An aspartate on an acidic helix of bacterial thioredoxin was the most distinctive residue of the site studied here, its carboxylate lying against the backbone of an antibody loop. The binder was an Fv, and each variant was made from the best design so far. All structures and binding effects described below were computed, and none was measured.

Target sequence: MSIRATETGFNPEYSEDAPSFEDVSDQKGITIIEFGAPWCGHCQAAEPAVKAVLEAKSFPHTKVYDGKGKPLGRAFKVKLWPTLILLQDGLEIDRIVRPIHEDEVEDLIAQASN

Starting Fv: VH: QVQLQESGPGLVKPSETLSLTCTVSGFSVKGAYWHWVRQAPGKGLEWLGVIYGAQITKYNTPFTSRLTISVDTSKNQFSLKLSSVTAADTAVYYCAREDNNALDHWGQGTLVTVSS VL: EIVLTQSPDFQSVTPKEKVTITCRASQSVLFYLHWYQQKPDQSPKLLIKHASTLESGIPSRFSGSGSGTDFTLTINSLEAEDAATYYCQQTLGRPDTFGQGTKLEIK

Co-folded model of the target and the binder:
Amino acid sequence: MSIRATETGFNPEYSEDAPSFEDVSDQKGITIIEFGAPWCGHCQAAEPAVKAVLEAKSFPHTKVYDGKGKPLGRAFKVKLWPTLILLQDGLEIDRIVRPIHEDEVEDLIAQASN
Amino acid sequence: QVQLQESGPGLVKPSETLSLTCTVSGFSVKGAYWHWVRQAPGKGLEWLGVIYGAQITKYNTPFTSRLTISVDTSKNQFSLKLSSVTAADTAVYYCAREDNNALDHWGQGTLVTVSS
Amino acid sequence: EIVLTQSPDFQSVTPKEKVTITCRASQSVLFYLHWYQQKPDQSPKLLIKHASTLESGIPSRFSGSGSGTDFTLTINSLEAEDAATYYCQQTLGRPDTFGQGTKLEIK
């Protein structure tokens, strides 16, 4: 069980033990937060592309099991699964929704280059 | 209300470059993925390519050496250039917005004829 | 490249009838199959995304079903304004591909 549901590179599991919004806001450097659920068809379809891109990187990947009333997804105004959010020093730079291609995930990561 | 409008020359000579611009209104060009699709007269739809927010592109295989898609964020536009055109490139060209994996808004289309 | 084959190519139909159009993919596209309507001299219009989700503003007489390789667009109680060409599109595999189209005409 991960206290912050975070792995460096690719995180294979959605966790119910999500960090607080304050914890996320205090993070330094580049991080990726993903919201979804293991039974979600779009989340399953996204996984090959997300894995292919992120496992080659050293970014923290926080993978949050989201749902109705869960505070972190509501704080980030997540409406659809999966949603991947690029953060720099705890601030959202960009997000992608329902990515199914490596190009989409690579494009998100490219926003952090500058 | 999101609206897309293609513009550019309707006639292009063989071996030259076809150049089109899609002007986006009611939505930021930075906020979505943008596609070009074409339709030869009397034929079906053919996907040309997509440009993402950080300007990463993906092109349909036959076009990888001839096609360039680009974005001008200051004008809220994206563009298509197709080099070395032939009569086979005569088509109606559409720009389109991707939302949630599908093309939910399309321009009205512009016919480009390749003829000497 | 994933080939989408629609059936039929053409159909002449009477208003109020039920119309069924099929799309078969050469390999699984999961549920990343979308349907578009194109009336003469108009751009395509999105009807259904992800096999079965009706786009906002589209009449409820339109519905979609299927997953994997076999998909169906259904028009319950056809209206005269539904005369158009219908295309399926898959977006799971790059390049994105369209079916060849199904033209519906009203008798």

Heavy- and light-chain residues carry the prefixes H: and L:, and unprefixed residues belong to the target. Numbering is sequential along each chain and follows no antibody scheme.

The helix presented D103, E104, E106 and D107, followed by A110 and Q111. The site also included a strand (D94, R95, I96), a loop (R98, I100, H101) and a second helical patch (G41, H42, A45). In the starting model, CDR-H1 and CDR-H2 covered the acidic helix and CDR-H3 met R98, while CDR-L1 and CDR-L2 lay around H42 and CDR-L3 engaged H101.

The first variant, L:T91Y, was predicted to be strongly deleterious relative to the starting design. In CDR-L3, L:T91 had hydrogen-bonded to H101 through its backbone, and with tyrosine there the Fv could not be placed reliably on the target. A backbone bond needs no particular side chain, so the large ring may have acted by displacing the loop.

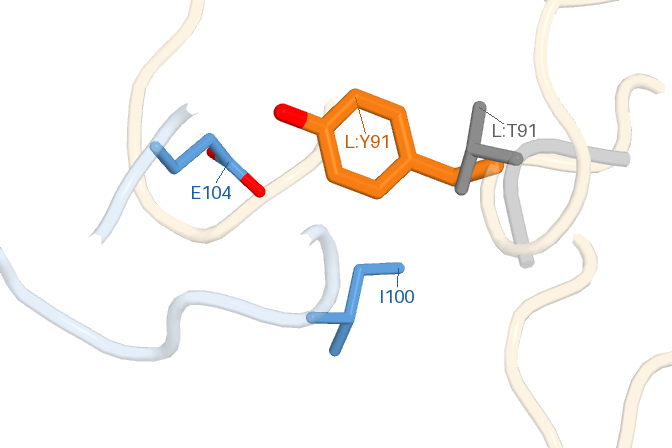
The L:T91Y site is shown with I100 and E104, with the old side chain in gray, the new one in orange and target residues in blue. Here and below, any dashes link polar atoms that lie close in one sampled model; a bond that most other predictions lack is treated as absent in the text.

L:F31Y, in CDR-L1, gave a large predicted loss. The phenylalanine had rested on G41 and H42, whereas the tyrosine hydrogen-bonded to H42 and left G41. Although H:I56 gained contact with D103, L:Y32 lost its packing against H42 and A45, and H:N101 lost its bond to the R98 backbone. Accommodating the hydroxyl apparently disturbed more than the new bond repaid.

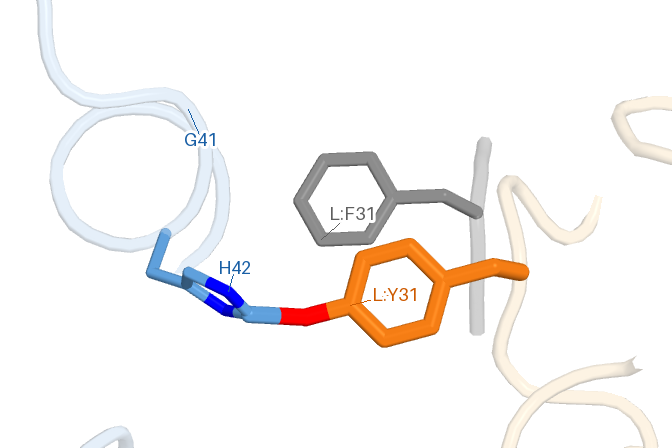
L:F31Y is shown beside G41 and H42.

The pair L:H50T and L:R94Y ranked far lower than the starting design. L:H50, in CDR-L2, had lain against H42, and L:R94, in CDR-L3, had packed against and hydrogen-bonded to H101. No dependable binding mode emerged, and with contacts to both target histidines altered at once, neither mutation could be singled out.

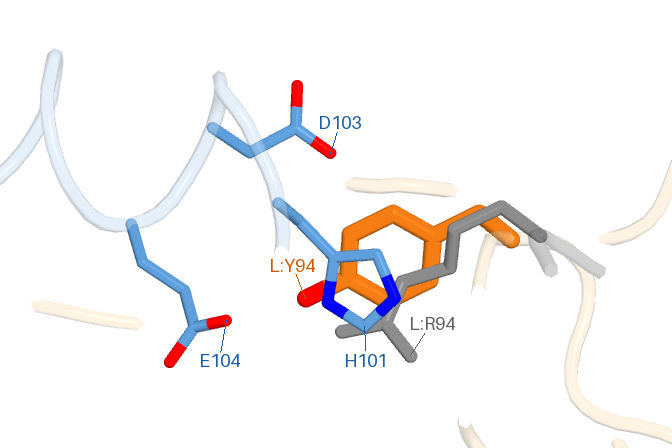
L:R94Y is shown with H101, D103 and E104, with the variant superimposed on the earlier design's pose.

H:Y52Q combined with L:F31D was expected to hurt severely. The H:Y52 ring, in CDR-H2, had spanned D103, E104 and D107, while L:F31 had covered G41 and H42. The variant's position on the target was uncertain. Trading both rings for smaller polar groups probably removed packing surface on both sides of the site.

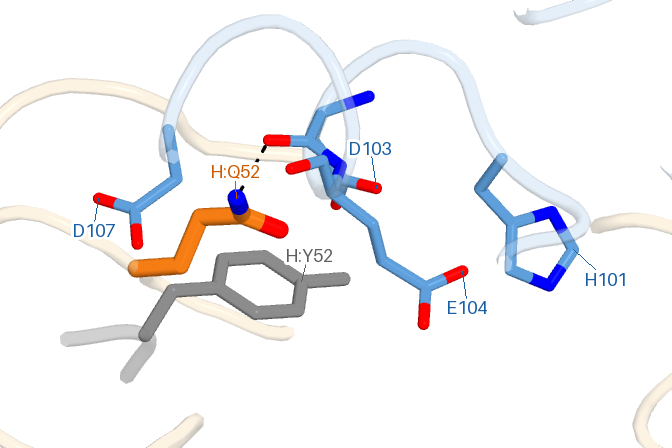
H:Y52Q is shown with H101, D103, E104 and D107.

Two CDR-H2 mutations, H:G53K and H:I56K, were together predicted to destabilize the complex greatly. H:K53 formed a salt bridge with D94, and H:K56 still touched D107 but no longer E106. The backbone hydrogen bonds to D107 from H:53, H:54 and H:56 all disappeared, as did H:Y52 packing on D103. New bonds from H:Y33 to E104 and from H:Y52 to D107 seemingly could not compensate for an unseated loop.

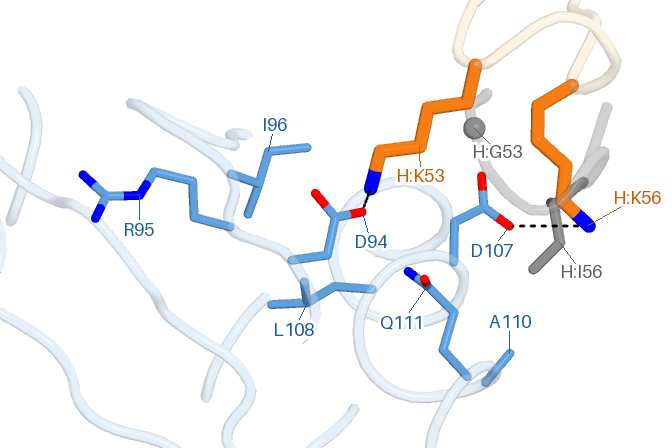
H:G53K and H:I56K are shown with surrounding target residues, including D94, R95, D107 and Q111.

L:L30V with L:F31L was predicted to be deleterious. The original CDR-L1 residues had contacted A45 and the G41–H42 pair, respectively, and neither replacement maintained a contact. Both new side chains were hydrophobic but smaller, suggesting that this patch required reach and shape as well as nonpolar character.

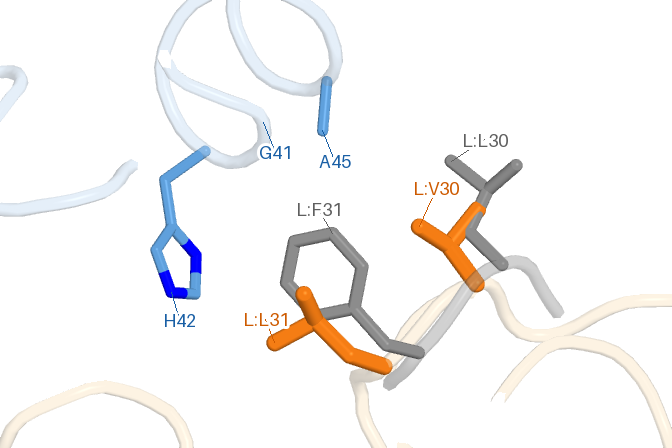
L:L30V and L:F31L are shown with G41, H42 and A45.

For H:Y52K with L:L92Q, the result was a large predicted loss. The tyrosine had lain along the acidic helix and the L:L92 backbone had bonded to H101, but the variant yielded no trustworthy complex. Lysine complements the charge of that helix yet lacks a flat packing face, a possible cost that could not be separated from the light-chain change.

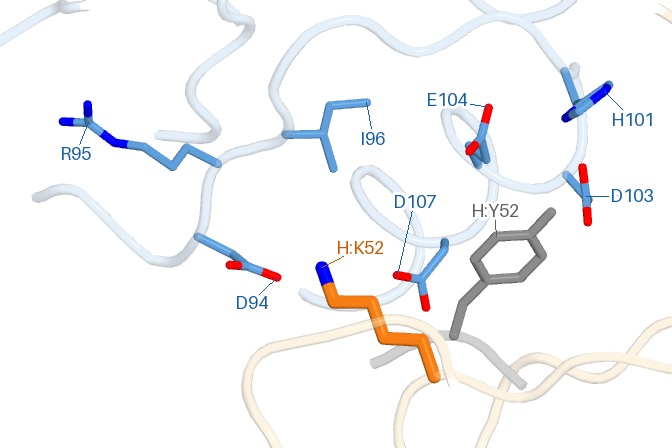
H:Y52K is shown with nearby target residues, including D94, H101, D103, E104 and D107.

The variant carrying H:A54N and L:Y32V ranked far lower, leaving the starting sequence as the best design so far. H:A54 had fitted against D107 and Q111, with its backbone bonded to D107. L:Y32 had hydrogen-bonded to H42 and packed against H42, A45 and I100. The new complex was too uncertain to interpret, although valine could hardly reproduce the tyrosine's span, and asparagine may have crowded the helix.

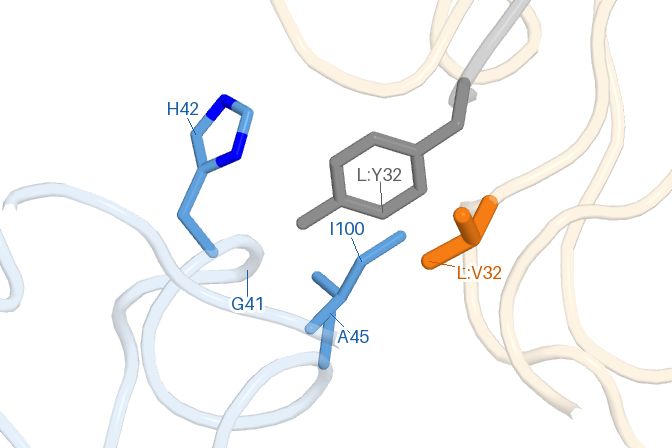
L:Y32V is shown with G41, H42, A45 and I100.

H:G53K alone was predicted to be strongly beneficial and became the best design so far. Glycine had offered only a backbone bond to D107. Lysine kept that bond and reached the strand, adding a salt bridge with D94 and a hydrogen bond to the R95 backbone. The earlier loss with two lysines therefore pointed to H:I56K, at least in that combination, and the salt bridge seemed to pay off when the loop stayed seated on D107.

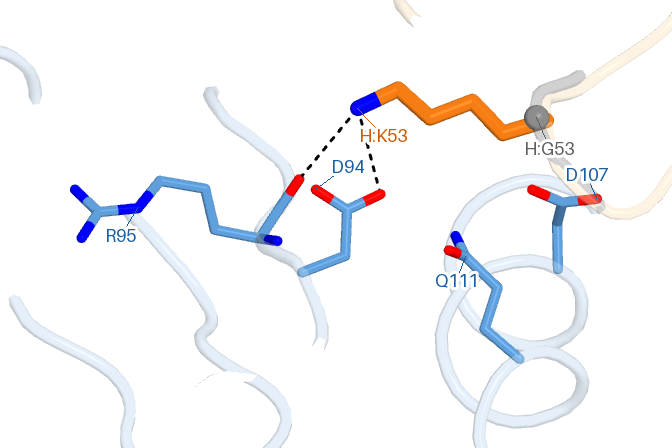
H:G53K is shown with D94, R95, D107 and Q111.

On this background, L:L30V with L:L92D was expected to hurt considerably. L:L30 had only grazed A45, and valine made no lasting contact. L:D92 lost the backbone bond to H101 and merely brushed I100 and H101. That lost bond, or a carboxylate placed beside nonpolar I100, could explain the result, although neither mutation was tried alone.

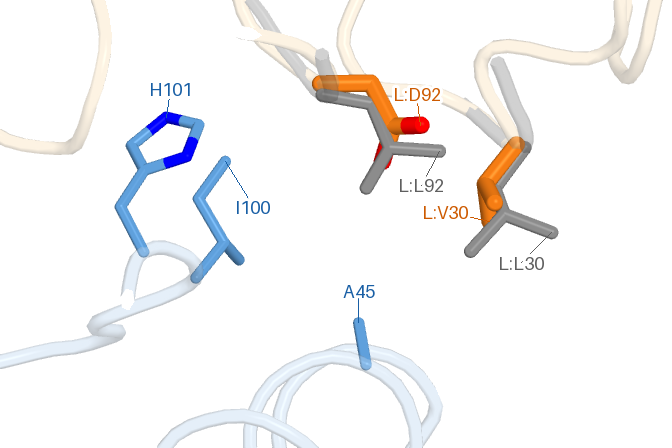
L:L30V and L:L92D are shown with A45, I100 and H101.

Combining H:N101S with L:L30M produced a predicted loss. In CDR-H3, the shorter serine gave up the asparagine's hydrogen bond to the R98 backbone. Other changes looked favorable: methionine packed against A45, H:Y33 bonded to E104, H:Y52 and L:R94 made polar contacts with D103, and H:E98 no longer sat near the like-charged E104. That these did not rescue the variant suggested that the bond to R98 mattered.

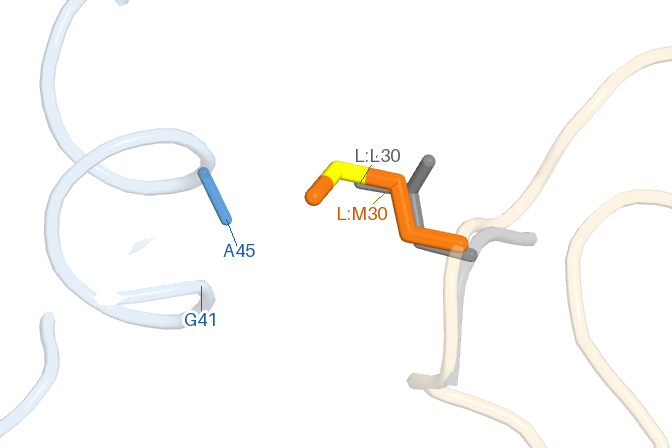
L:L30M is shown beside G41 and A45.

H:A54Y with L:R94L was predicted to destabilize the complex severely. In the best design so far, H:A54 bonded to D107 through its backbone and nestled against D107 and A110, while L:R94 leaned on H101. No reliable arrangement was obtained for the variant. Tyrosine may have been too bulky for the alanine's place, but removal of the arginine could also have contributed.

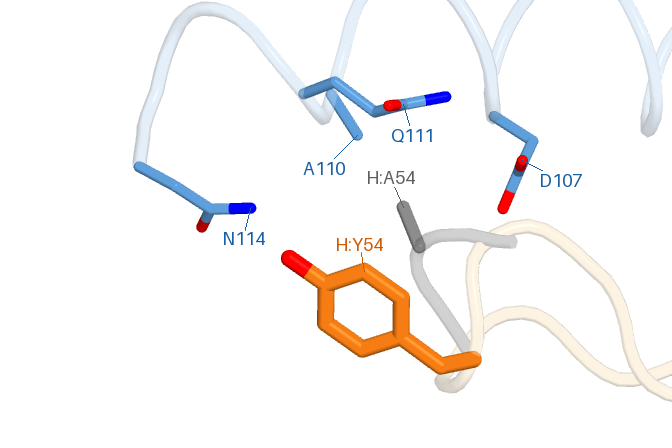
H:A54Y is shown with D107, A110, Q111 and N114, with the variant overlaid on the earlier design's pose.

The neighboring mutations L:F31S and L:Y32T were predicted to be highly deleterious. Between them, the two rings had covered G41, H42, A45 and I100, and without them the model settled on no convincing orientation. Small hydroxyl-bearing residues can form hydrogen bonds, but they presumably could not replace the aromatic surface around H42.

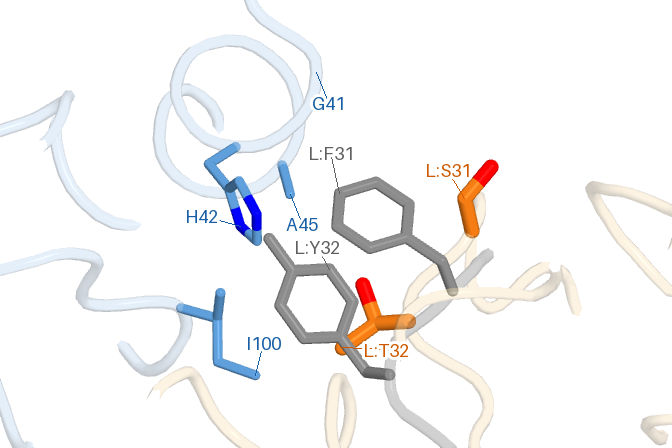
L:F31S and L:Y32T are shown with G41, H42, A45 and I100.

The single mutation H:Y52T ranked far lower than the best design so far. Threonine retained contact with D103 and D107 and hydrogen-bonded to the latter, but did not reach E104. H:Y33 picked up D107 and L:L92 picked up I100, while the H:K53 salt bridge, the H:N101 bond to R98 and the L:F31 contact with G41 were lost. Such widespread changes suggested that the tyrosine ring helped orient the whole Fv.

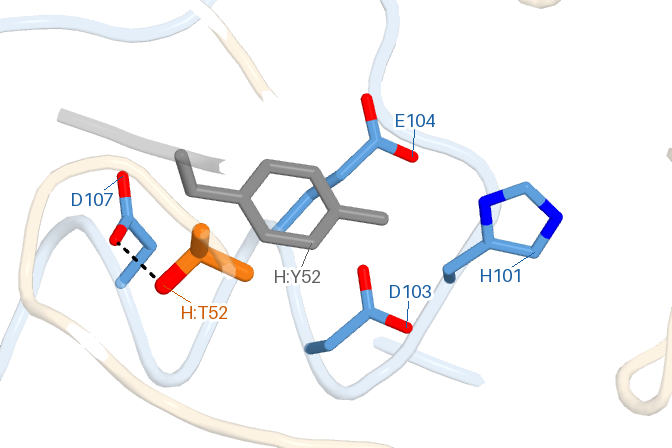
H:Y52T is shown with H101, D103, E104 and D107.

H:Q55G with L:T53E gave a predicted gain, and both mutations were carried forward. Glutamine had made only marginal contact with D107, whereas glycine bonded to it through the backbone. H:I56 also packed against D103 and recovered a backbone bond to D107 that was absent with H:G53K alone. Glycine's conformational freedom plausibly let CDR-H2 close around the carboxylate. Neither residue at L:53, in CDR-L2, contacted the target consistently, so the contacts left its contribution unexplained.

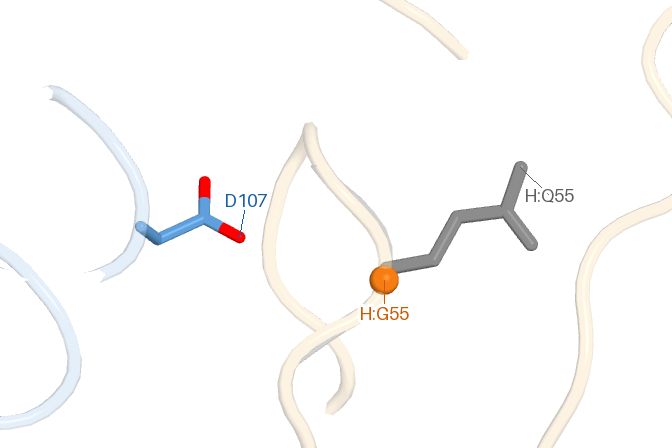
H:Q55G is shown beside D107.

Adding H:I56R and H:N100D was predicted to stabilize the complex, and this variant became the best design so far. H:R56 preserved the isoleucine's packing on D103, E106 and D107 and its backbone bond to D107, while adding a salt bridge with D103. In CDR-H3, H:D100 turned a hydrogen bond with R98 into a salt bridge. Each new charge met an opposite one, but their shares of the gain were not separated. The result also argued against positive charge alone as the problem with H:I56K.

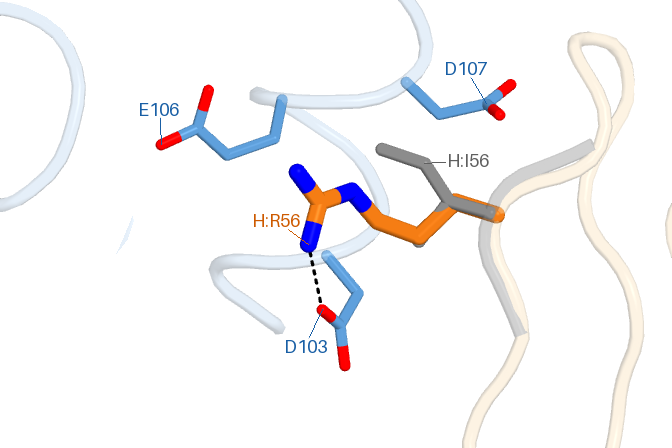
H:I56R is shown with D103, E106 and D107.

H:N101H with L:L92Y was predicted to be neutral and was not retained. The new histidine kept the bond to the R98 backbone and added packing against R98 and I100, while L:Y92 kept the backbone bond to the target's H101. H:E98 also ceased to lie near E104. Both positions appeared to tolerate rings when their hydrogen bonds survived, though the extra contacts brought no evident advantage.

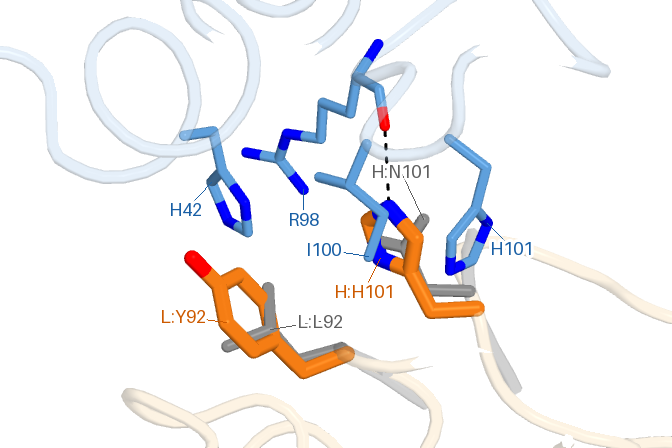
H:N101H and L:L92Y are shown with the target's H42, R98, I100 and H101.

The best design overall carried H:G53K, H:Q55G, H:I56R, H:N100D and L:T53E. It ranked far higher than the starting Fv, and its interface was predicted with confidence.

Final Fv: VH: QVQLQESGPGLVKPSETLSLTCTVSGFSVKGAYWHWVRQAPGKGLEWLGVIYKAGRTKYNTPFTSRLTISVDTSKNQFSLKLSSVTAADTAVYYCAREDDNALDHWGQGTLVTVSS VL: EIVLTQSPDFQSVTPKEKVTITCRASQSVLFYLHWYQQKPDQSPKLLIKHASELESGIPSRFSGSGSGTDFTLTINSLEAEDAATYYCQQTLGRPDTFGQGTKLEIK

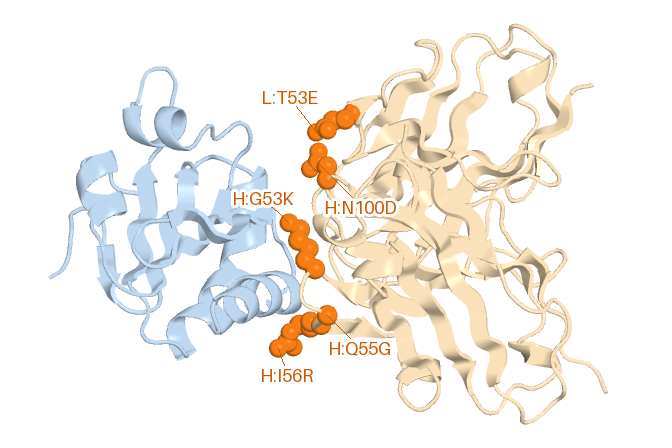
The whole final complex is shown with the target in pale blue, the binder in pale orange and side chains that differ from the start as orange spheres.

Taken together, the predictions favored a binder that cradled D107 with the backbone of H:53 to H:56, with small residues at H:54 and H:55 and a tyrosine at H:52 lying across the acidic helix. Around this core they favored complementary charges: lysine at H:53 for D94, the only gain traced to a single mutation, and, as a pair, arginine at H:56 for D103 and aspartate at H:100 for R98. They also favored a side chain at H:101 able to bond to the R98 backbone, such as asparagine or histidine. On the light chain, the preferred arrangement kept phenylalanine at L:31 and tyrosine at L:32 around H42, with the backbone of L:91 and L:92 bonded to H101.

The predictions disfavored tyrosine at L:91, even an added hydroxyl at L:31, and every variant that removed a ring from H:52, L:31 or L:32. Replacing L:L30, L:H50, L:R94 or H:A54 also fared poorly, although each was changed only alongside another mutation. New salt bridges and hydrogen bonds were not expected to help when they came at the expense of the loop's hold on D107, the bond to the R98 backbone or the aromatic packing at H42.